The starting design is a 126-residue nanobody modelled against a largely helical patch of a DUF6794 domain-containing protein from Methylomagnum ishizawai. All structures and binding outcomes described here are computed, and none is measured.

Target sequence: MNTPHAPFDPKSEPDCPLTLHDAVARTLDHLSEREARIIAHLPETGLEELNRYGLGADIRKRFALWRGNRGLMAACGALNPEDASLEIIRAVWERLRAG

Starting design: QVQLVESGGGLVQAGGSLRLSCAASGNISGPYLVGWYRQTPGSQRELVATIVMMRSTDAGNTNYVDSVKGRFTISGDNAKNTVYLQMSSLKPEDTAVYYCNLETAFPEGGRGGDYWGQGTQVTVSS

The predicted pose of the binder on its target:
């Protein structure tokens, strides 16, 4: 066994948000116009599908939710990465629907 | 690697109806947006209607440009990855080539894309 485990460290990963507000802002900044259009057209019932297969998987990876970004999970009121990413997606969706 | 085939165009008298189909094949993951556009010579393509398609059985939201509201209906069949445009009360100004557009994002091991069909002619005689 030669692969070390590195815990999540906010200083070494400045692109990983620690708050819900920052996660939403970064997600909005990274969306393409196509991605934003698709999200804006979703009904609320579509957010779970987006969380499972699409943007949610990307959020969980990019924001280190599987690697111990517990600050962000707590900020989302979540006990697991899937619930945290869904909260971020819901907030993003609300912003994109409001125009 | 998404391919779109439009069908259902043709010649129809004013006041008549047509149903256009857009069948998508290939791997599509996550929600995707389908739009019908139309184009007359010398003009840019104009959006007509959109529907969000999802892999679940839930109905997706639809939107229409004002000039077709109440006359055109966009719908989808998720099992067949097919979108329809039911056109009623057709007017000569609806004459155009109608294009299906499919937009994907949030790829799983692939990339999102912007795909277009070949177009189908709709001609409405006065």
């Amino acid at each position: 066994m030669n692969t070390p485990h590195a815990p999540f460290d906010p200083k070494s990963e400045p692109d990983c948000p620690l708050t819900l507000h920052d996660a939403v802002a970064r997600t909005l900044d990274h969306l393409s116009e196509r991605e934003a259009r698709i999200i804006a057209h979703l009904p609320e019932t579509g957010l779970e599908e987006l969380n499972r297969y699409g943007l949610g998987a990307d959020i969980r990876k990019r924001f280190a939710l599987w690697r111990g970004n517990r600050g962000l999970m707590a900020a989302c009121g979540a006990l697991n990465p899937e619930d945290a990413s869904l909260e971020i997606i819901r907030a993003v969706w609300e912003r994109l629907r409001a125009g | 690697q998404v391919q779109l085939v439009e069908s259902g165009g043709g010649l129809v008298q004013a006041g008549g109806s047509l149903r256009l189909s857009c069948a998508a094949s290939g791997n599509i993951s996550g929600p995707y947006l389908v739009g019908w556009y139309r184009q007359t010579p010398g003009s840019q393509r104009e959006l007509v209607a959109t529907i969000v398609m999802m892999r679940s059985t839930d109905a997706g939201n639809t939107n229409y440009v004002d000039s077709v509201k109440g006359r055109f209906t966009i719908s989808g069949d998720n099992a067949k990855n097919t979108v329809y445009l039911q056109m009623s009360s057709l007017k000569p100004e609806d004459t155009a080539v109608y294009y299906c557009n499919l937009e994907t994002a949030f790829p799983e091991g692939g990339r999102g894309g912007d795909y277009w069909g070949q177009g189908t002619q709709v001609t409405v005689s006065s």

Numbering is sequential along each chain and follows no antibody scheme. The binder's CDR1 and CDR2 lie across target R37, H41, L42, P43 and E49. In CDR3, E103 forms a salt bridge with target R37, while F106 rests among target E35, I39, L50 and L55. Each variant is compared with the best design so far, called the parent sequence.

The first variant changes P to F at position 31, V to L at position 52 and T to Q at position 104. The proline touches target L42 and E49, the valine touches H41, and the threonine grazes R34 and I38. Together the substitutions greatly enhance predicted affinity, and all three are carried forward. Binder F31 adds target L50, binder L52 adds target L42, and the binder's Q104 backbone hydrogen-bonds to target R34. Fuller hydrophobic packing probably helps, although no single change can be credited.

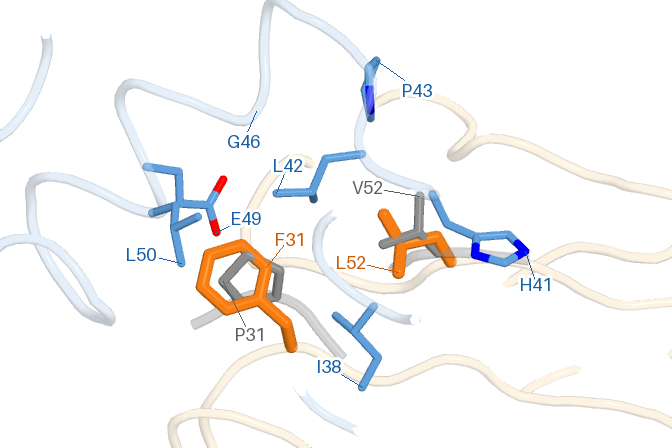
P to F at position 31 and V to L at position 52 (old side chains gray, new orange), with target I38, H41, L42, P43, G46, E49 and L50 in blue. Only one of the repeated predictions is pictured each time, with dashes for its possible hydrogen bonds; only those that persist from model to model count as bonds in the text.

The next change is Q to K at position 104, whose backbone bonds to target R34. This binder is expected to bind far less avidly than the parent sequence. No reliable pose emerges, but a positive charge may be unwelcome near target R34 and R37.

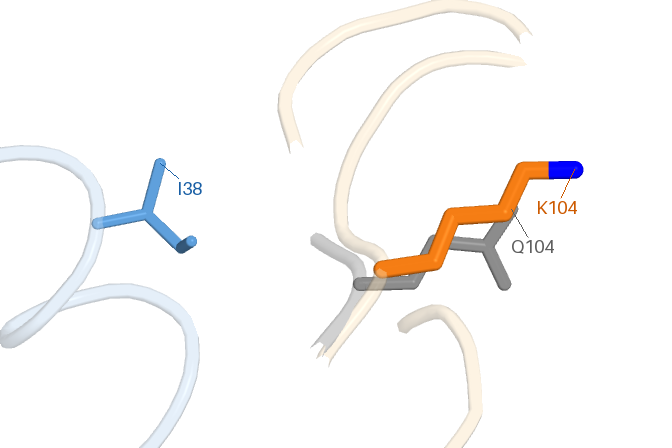
Q to K at position 104, with target I38.

Another variant combines E to D at position 103, G to M at position 112 and G to S at position 113. The glutamate pairs with target R37 and touches R34, which the first glycine hydrogen-bonds through its backbone and the second only brushes. The prediction flags this variant as much looser than the parent sequence. Its placement is uncertain, and the three effects cannot be separated here.

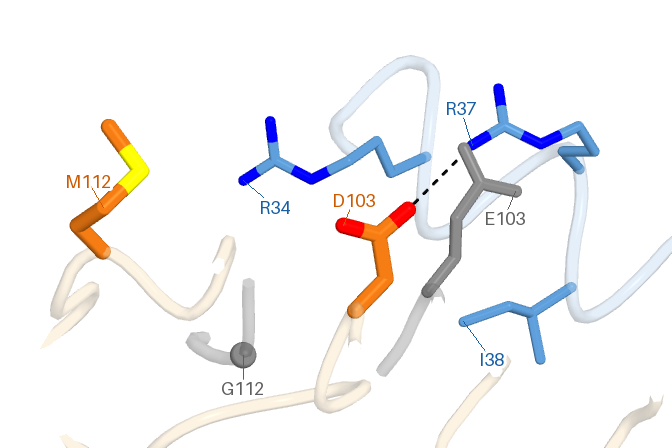
E to D at position 103 and G to M at position 112, with target R34, R37 and I38.

G to K at position 112 replaces only the glycine bonded to target R34. With this change, computed binding comes out far weaker than for the parent sequence. The complex has no dependable geometry, perhaps because lysine crowds the loop and brings like charge toward the arginine.

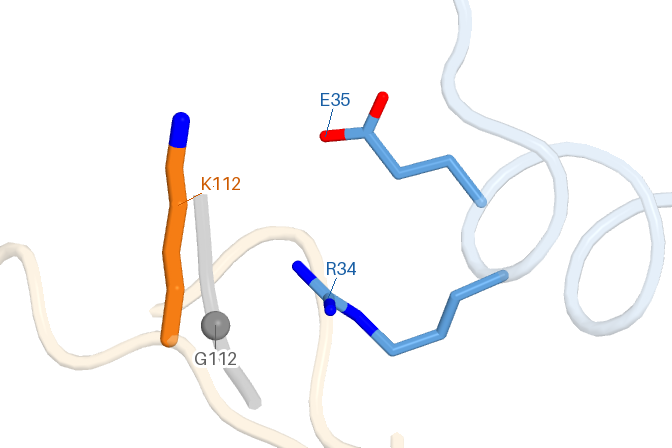
G to K at position 112, with target R34 and E35.

Here A to G at position 105 is examined, removing a methyl group beside target E35 and I38. Predicted binding is enhanced, and the change joins the parent sequence. The glycine only skims target I38, which binder F31 now reaches. The smaller, more flexible residue may let its neighbours settle more closely.

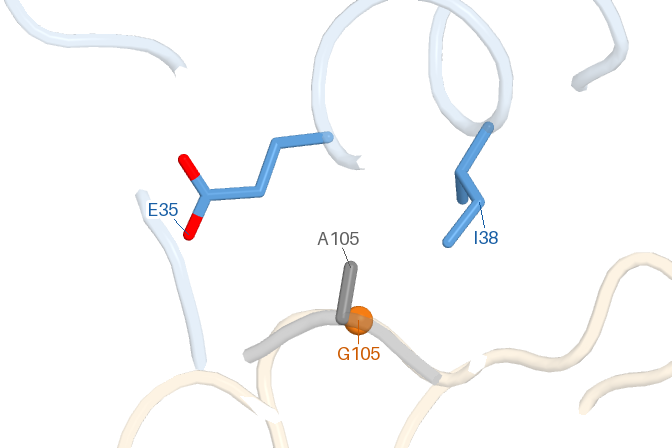
A to G at position 105, with target E35 and I38.

L to F at position 33, L to D at position 52 and F to P at position 106 come together. Both leucines touch target H41, the second also meets L42, and the phenylalanine sits among target L31, E35, I39, L50 and L55. Introducing these changes sharply decreases predicted affinity. No credible pose remains. Charge against a hydrophobic surface and loss of the aromatic ring at 106 are plausible causes, though neither is isolated.

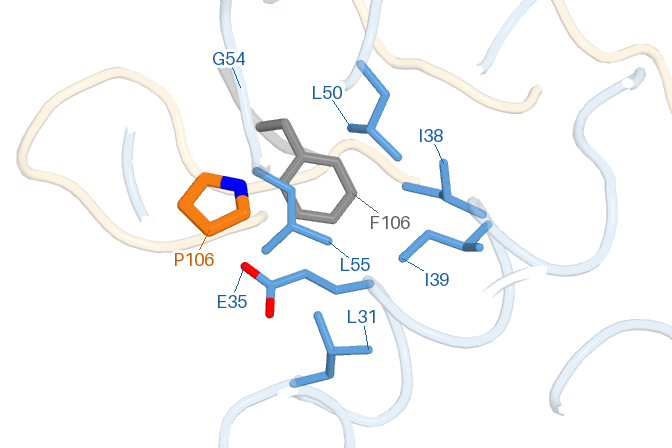
F to P at position 106, laid onto the earlier pose, with target L31, E35, I38, I39, L50, G54 and L55.

F to H at position 31 alters the ring lying against target I38, L42, E49 and L50. The substitution greatly reduces modelled affinity. Histidine keeps only E49 and L50, suggesting that a smaller, more polar ring covers this aliphatic surface poorly.

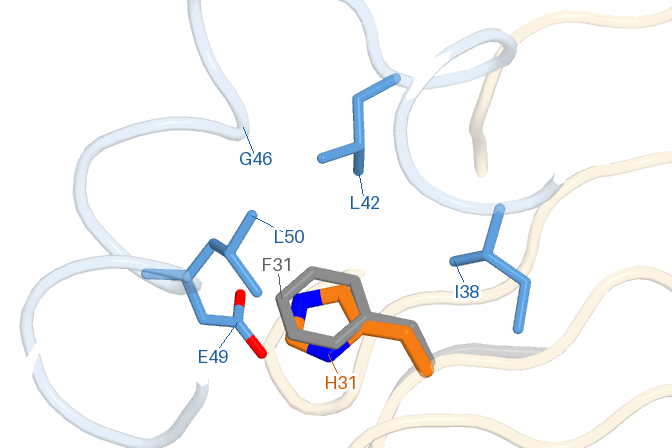
F to H at position 31, with target I38, L42, G46, E49 and L50.

E to W at position 103 replaces the glutamate that lies against target R34 and pairs with R37. The resulting binder is expected to bind much less avidly than the parent sequence. Tryptophan meets target R34, E35 and I38, but the pose shifts, and binder L33 and L52 lose target H41. A new salt bridge from binder D114 to target R34 apparently cannot make up for the lost pairing and packing.

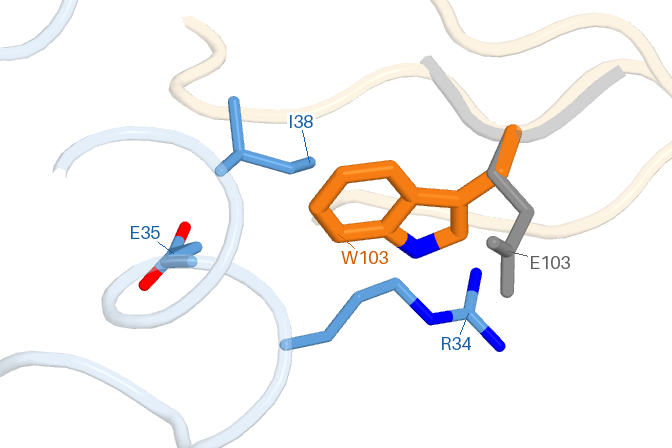
E to W at position 103, with the old binder laid onto the new pose beside target R34, E35 and I38.

L to Y at position 33 changes a side chain resting on target H41. The variant is flagged in prediction as far looser than the parent sequence. Tyrosine still touches H41, but binder L52 no longer does, so the larger ring may disturb their shared packing.

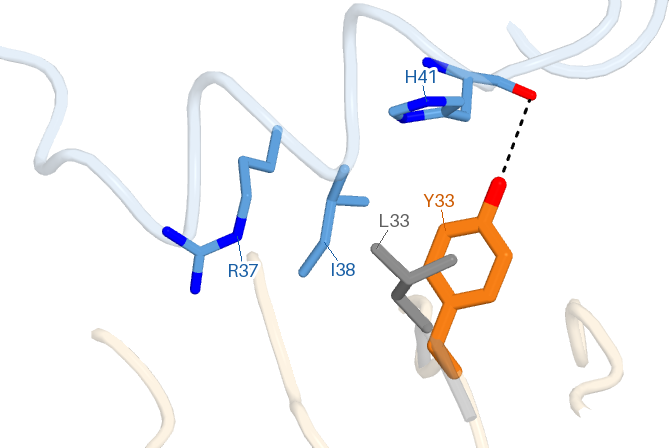
L to Y at position 33, with target R37, I38 and H41.

G to N at position 112 returns to the glycine whose backbone bonds to target R34. With asparagine, computed binding comes out much weaker than for the parent sequence. That bond disappears, along with those from binder Q104 to target R34 and from binder R111 to target H30 and R34. Since lysine also fares badly, the loop probably needs glycine's small size or backbone freedom, regardless of charge.

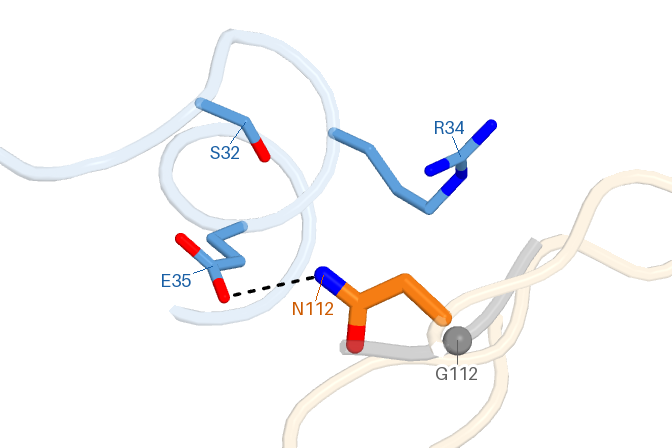
G to N at position 112, with target S32, R34 and E35.

Here the change is L to Y at position 52, where leucine contacts target H41 and L42. Predicted binding is greatly diminished. Tyrosine lies against target L42 and P43, while binder N61 loses its hydrogen bond to the target H41 backbone and binder F31 loses target I38. The ring seems too bulky to fit without displacing its neighbours.

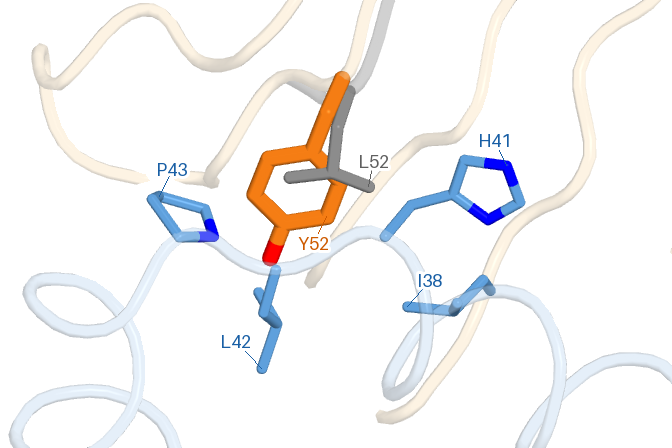
L to Y at position 52, with target I38, H41, L42 and P43.

The next variant carries L to E at position 33, Q to K at position 104 and D to H at position 114. The leucine touches target H41, the glutamine backbone bonds to target R34, and the aspartate scarcely reaches R34. Introducing the three changes lowers predicted affinity steeply. There is no trustworthy pose to interpret, although the lysine, already unfavourable alone, could suffice to explain the loss.

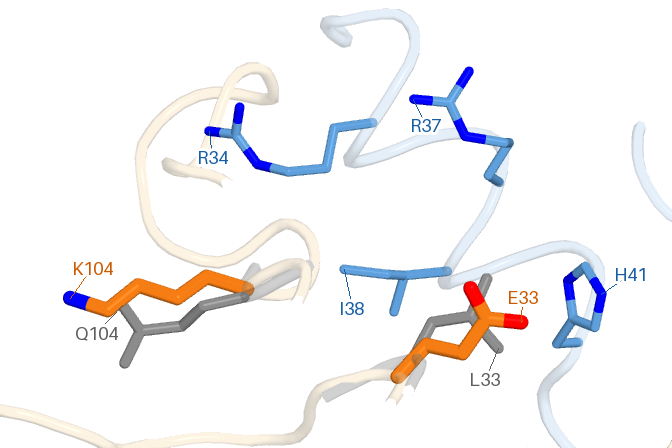
L to E at position 33 and Q to K at position 104, laid onto the earlier pose, with target R34, R37, I38 and H41.

Y to T at position 32 concerns a CDR1 residue with no consistent target contact. The substitution enhances predicted affinity and is carried forward. Threonine has no consistent contact either, so the interface does not explain the gain. An indirect effect on the neighbouring binder F31 and L33 is possible.

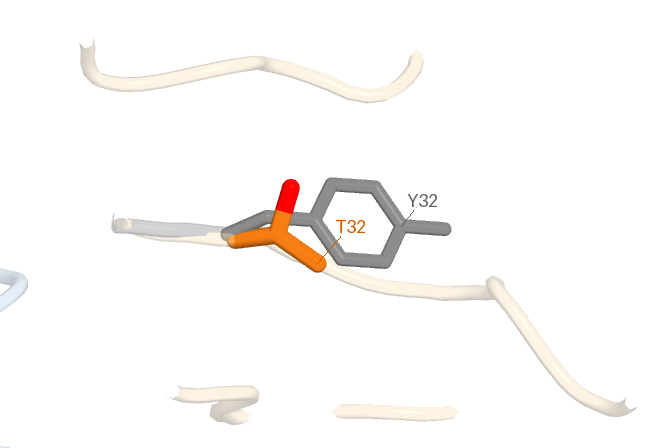
Y to T at position 32, with no target residue near enough to draw.

F to L at position 106 replaces the ring seated among target L31, E35, I39, L50 and L55. This binder is expected to bind far less avidly than the parent sequence. The new side chain touches target E35, I38 and I39 but misses all three target leucines, and binder Q104 and R111 each lose a hydrogen bond. Hydrophobicity alone seems insufficient without the reach of the ring.

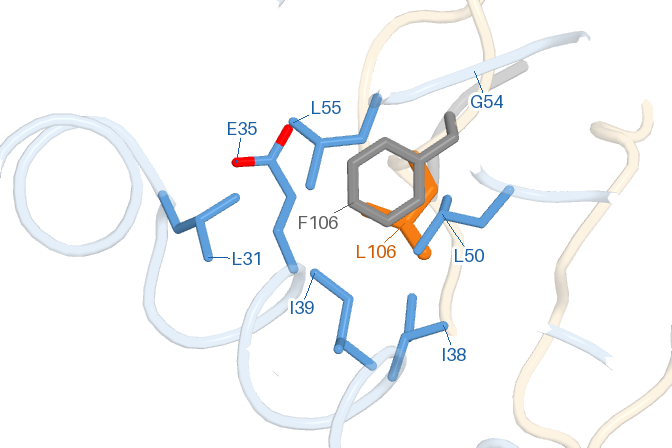
F to L at position 106, with target L31, E35, I38, I39, L50, G54 and L55.

T to P at position 50, F to G at position 106 and D to E at position 114 alter that same ring and two residues that graze target H41 and R34, respectively. The prediction marks the variant as much looser than the parent sequence. Its pose is unresolved. Emptying the hydrophobic pocket is a likely cause, though proline could also distort the backbone.

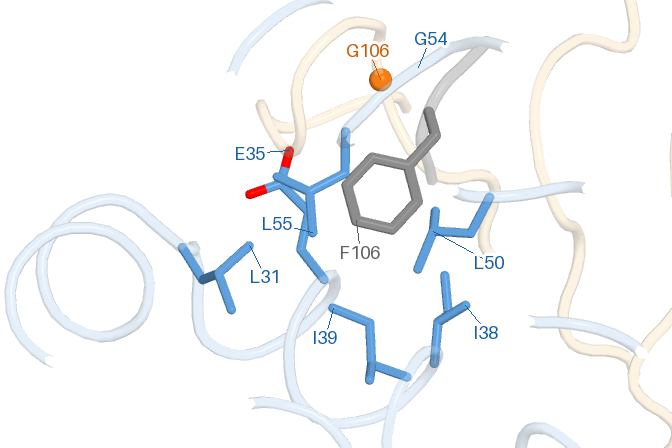
F to G at position 106, laid onto the earlier pose, with target L31, E35, I38, I39, L50, G54 and L55.

R to K at position 55 changes a residue that leans on target Y53 and hydrogen-bonds to target E49 through its backbone. With lysine, computed binding comes out about equal to that of the parent sequence, which is retained. The backbone bond survives while the Y53 contact goes, suggesting that the latter adds little.

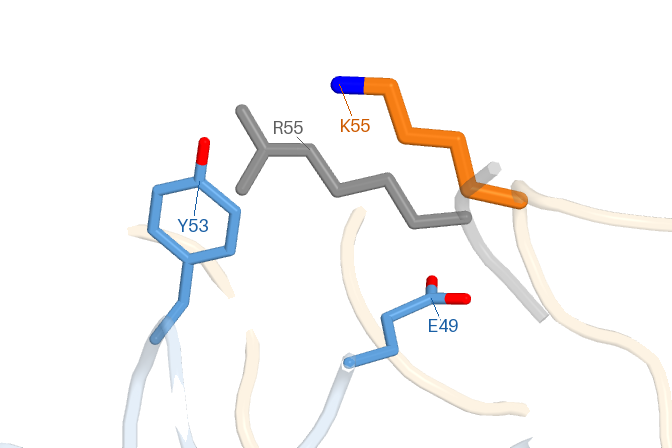
R to K at position 55, with target E49 and Y53.

Here R to A at position 55 is examined, removing both length and charge beside target E49 and Y53. Predicted binding is essentially unaffected, and the parent sequence keeps arginine. Alanine makes the same bond to E49, so this position probably contributes mainly through its backbone.

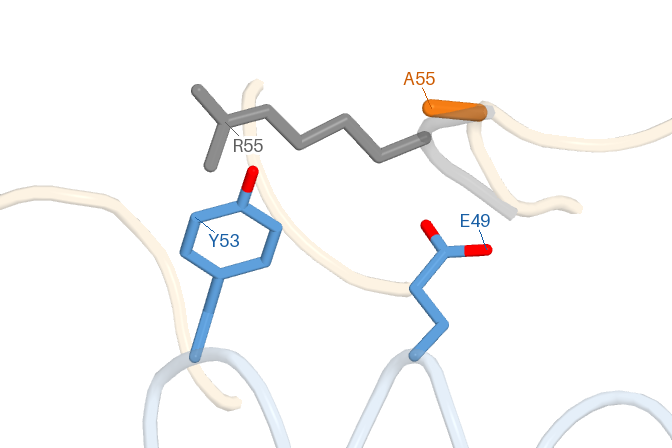
R to A at position 55, with target E49 and Y53.

Q to E at position 104 exchanges an amide for a carboxylate on a residue whose backbone bonds to target R34. Introducing it greatly decreases modelled affinity. Glutamate loses the bond and only brushes target R34 and I38. As lysine is also unfavourable, either charge may be costly to accommodate beside the hydrophobic I38.

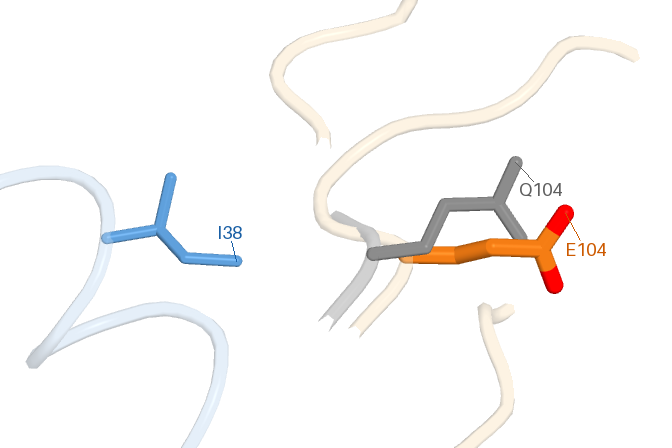
Q to E at position 104, with target I38.

E to D at position 103, now made alone, shortens the side chain that touches target R34 and pairs with R37. The substitution strongly reduces predicted affinity. Aspartate forms salt bridges with both arginines, yet binder F31, L52 and N61 lose their packing against target I38, H41 and P43, respectively. The shorter reach may secure the charge pairs at the expense of fit elsewhere.

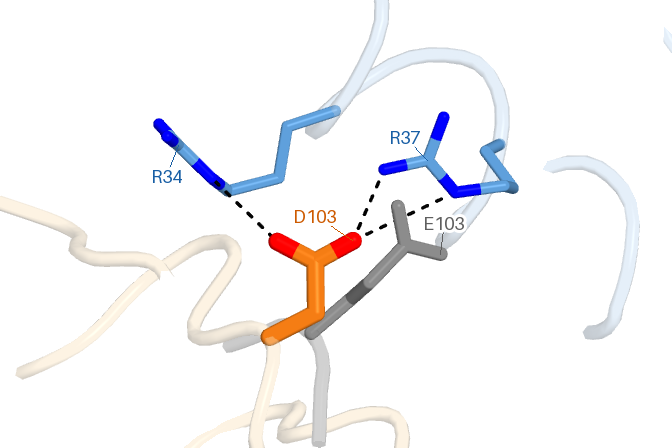
E to D at position 103, with target R34 and R37.

The best design overall carries P to F at position 31, Y to T at position 32, V to L at position 52, T to Q at position 104 and A to G at position 105. It is predicted to bind far better than the starting design, with a confidently modelled interface.

Final design: QVQLVESGGGLVQAGGSLRLSCAASGNISGFTLVGWYRQTPGSQRELVATILMMRSTDAGNTNYVDSVKGRFTISGDNAKNTVYLQMSSLKPEDTAVYYCNLEQGFPEGGRGGDYWGQGTQVTVSS

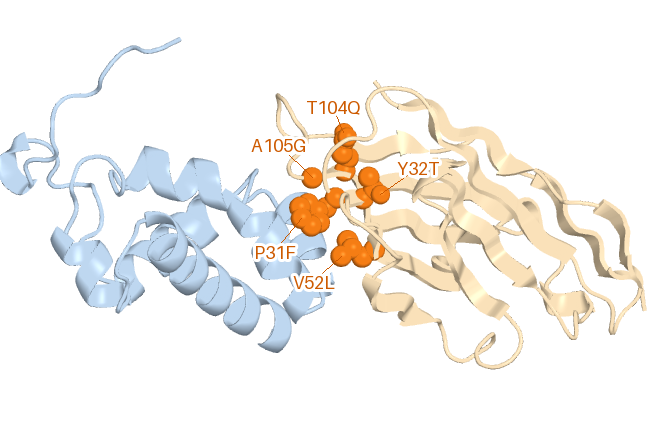
The final complex, with the target pale blue, the binder pale orange and side chains that differ from the start as orange spheres.

The predictions favour a binder with two phenylalanine anchors: F31 against target I38, L42 and L50, and F106 among target L31, I39, L50 and L55. Around target H41 they prefer leucines at binder positions 33 and 52. At target R34 and R37 they favour the full reach of glutamate at 103, neutral glutamine at 104 and glycine at 112, preserving a salt bridge and a network of backbone hydrogen bonds. Glycine at 105 and threonine at 32 appear to help indirectly, while position 55 tolerates lysine or alanine. They disfavour smaller or more polar anchors, tyrosine beside target H41, charge at 104 and a side chain at 112. Even an added salt bridge can accompany weaker predicted binding when the surrounding packing is disturbed.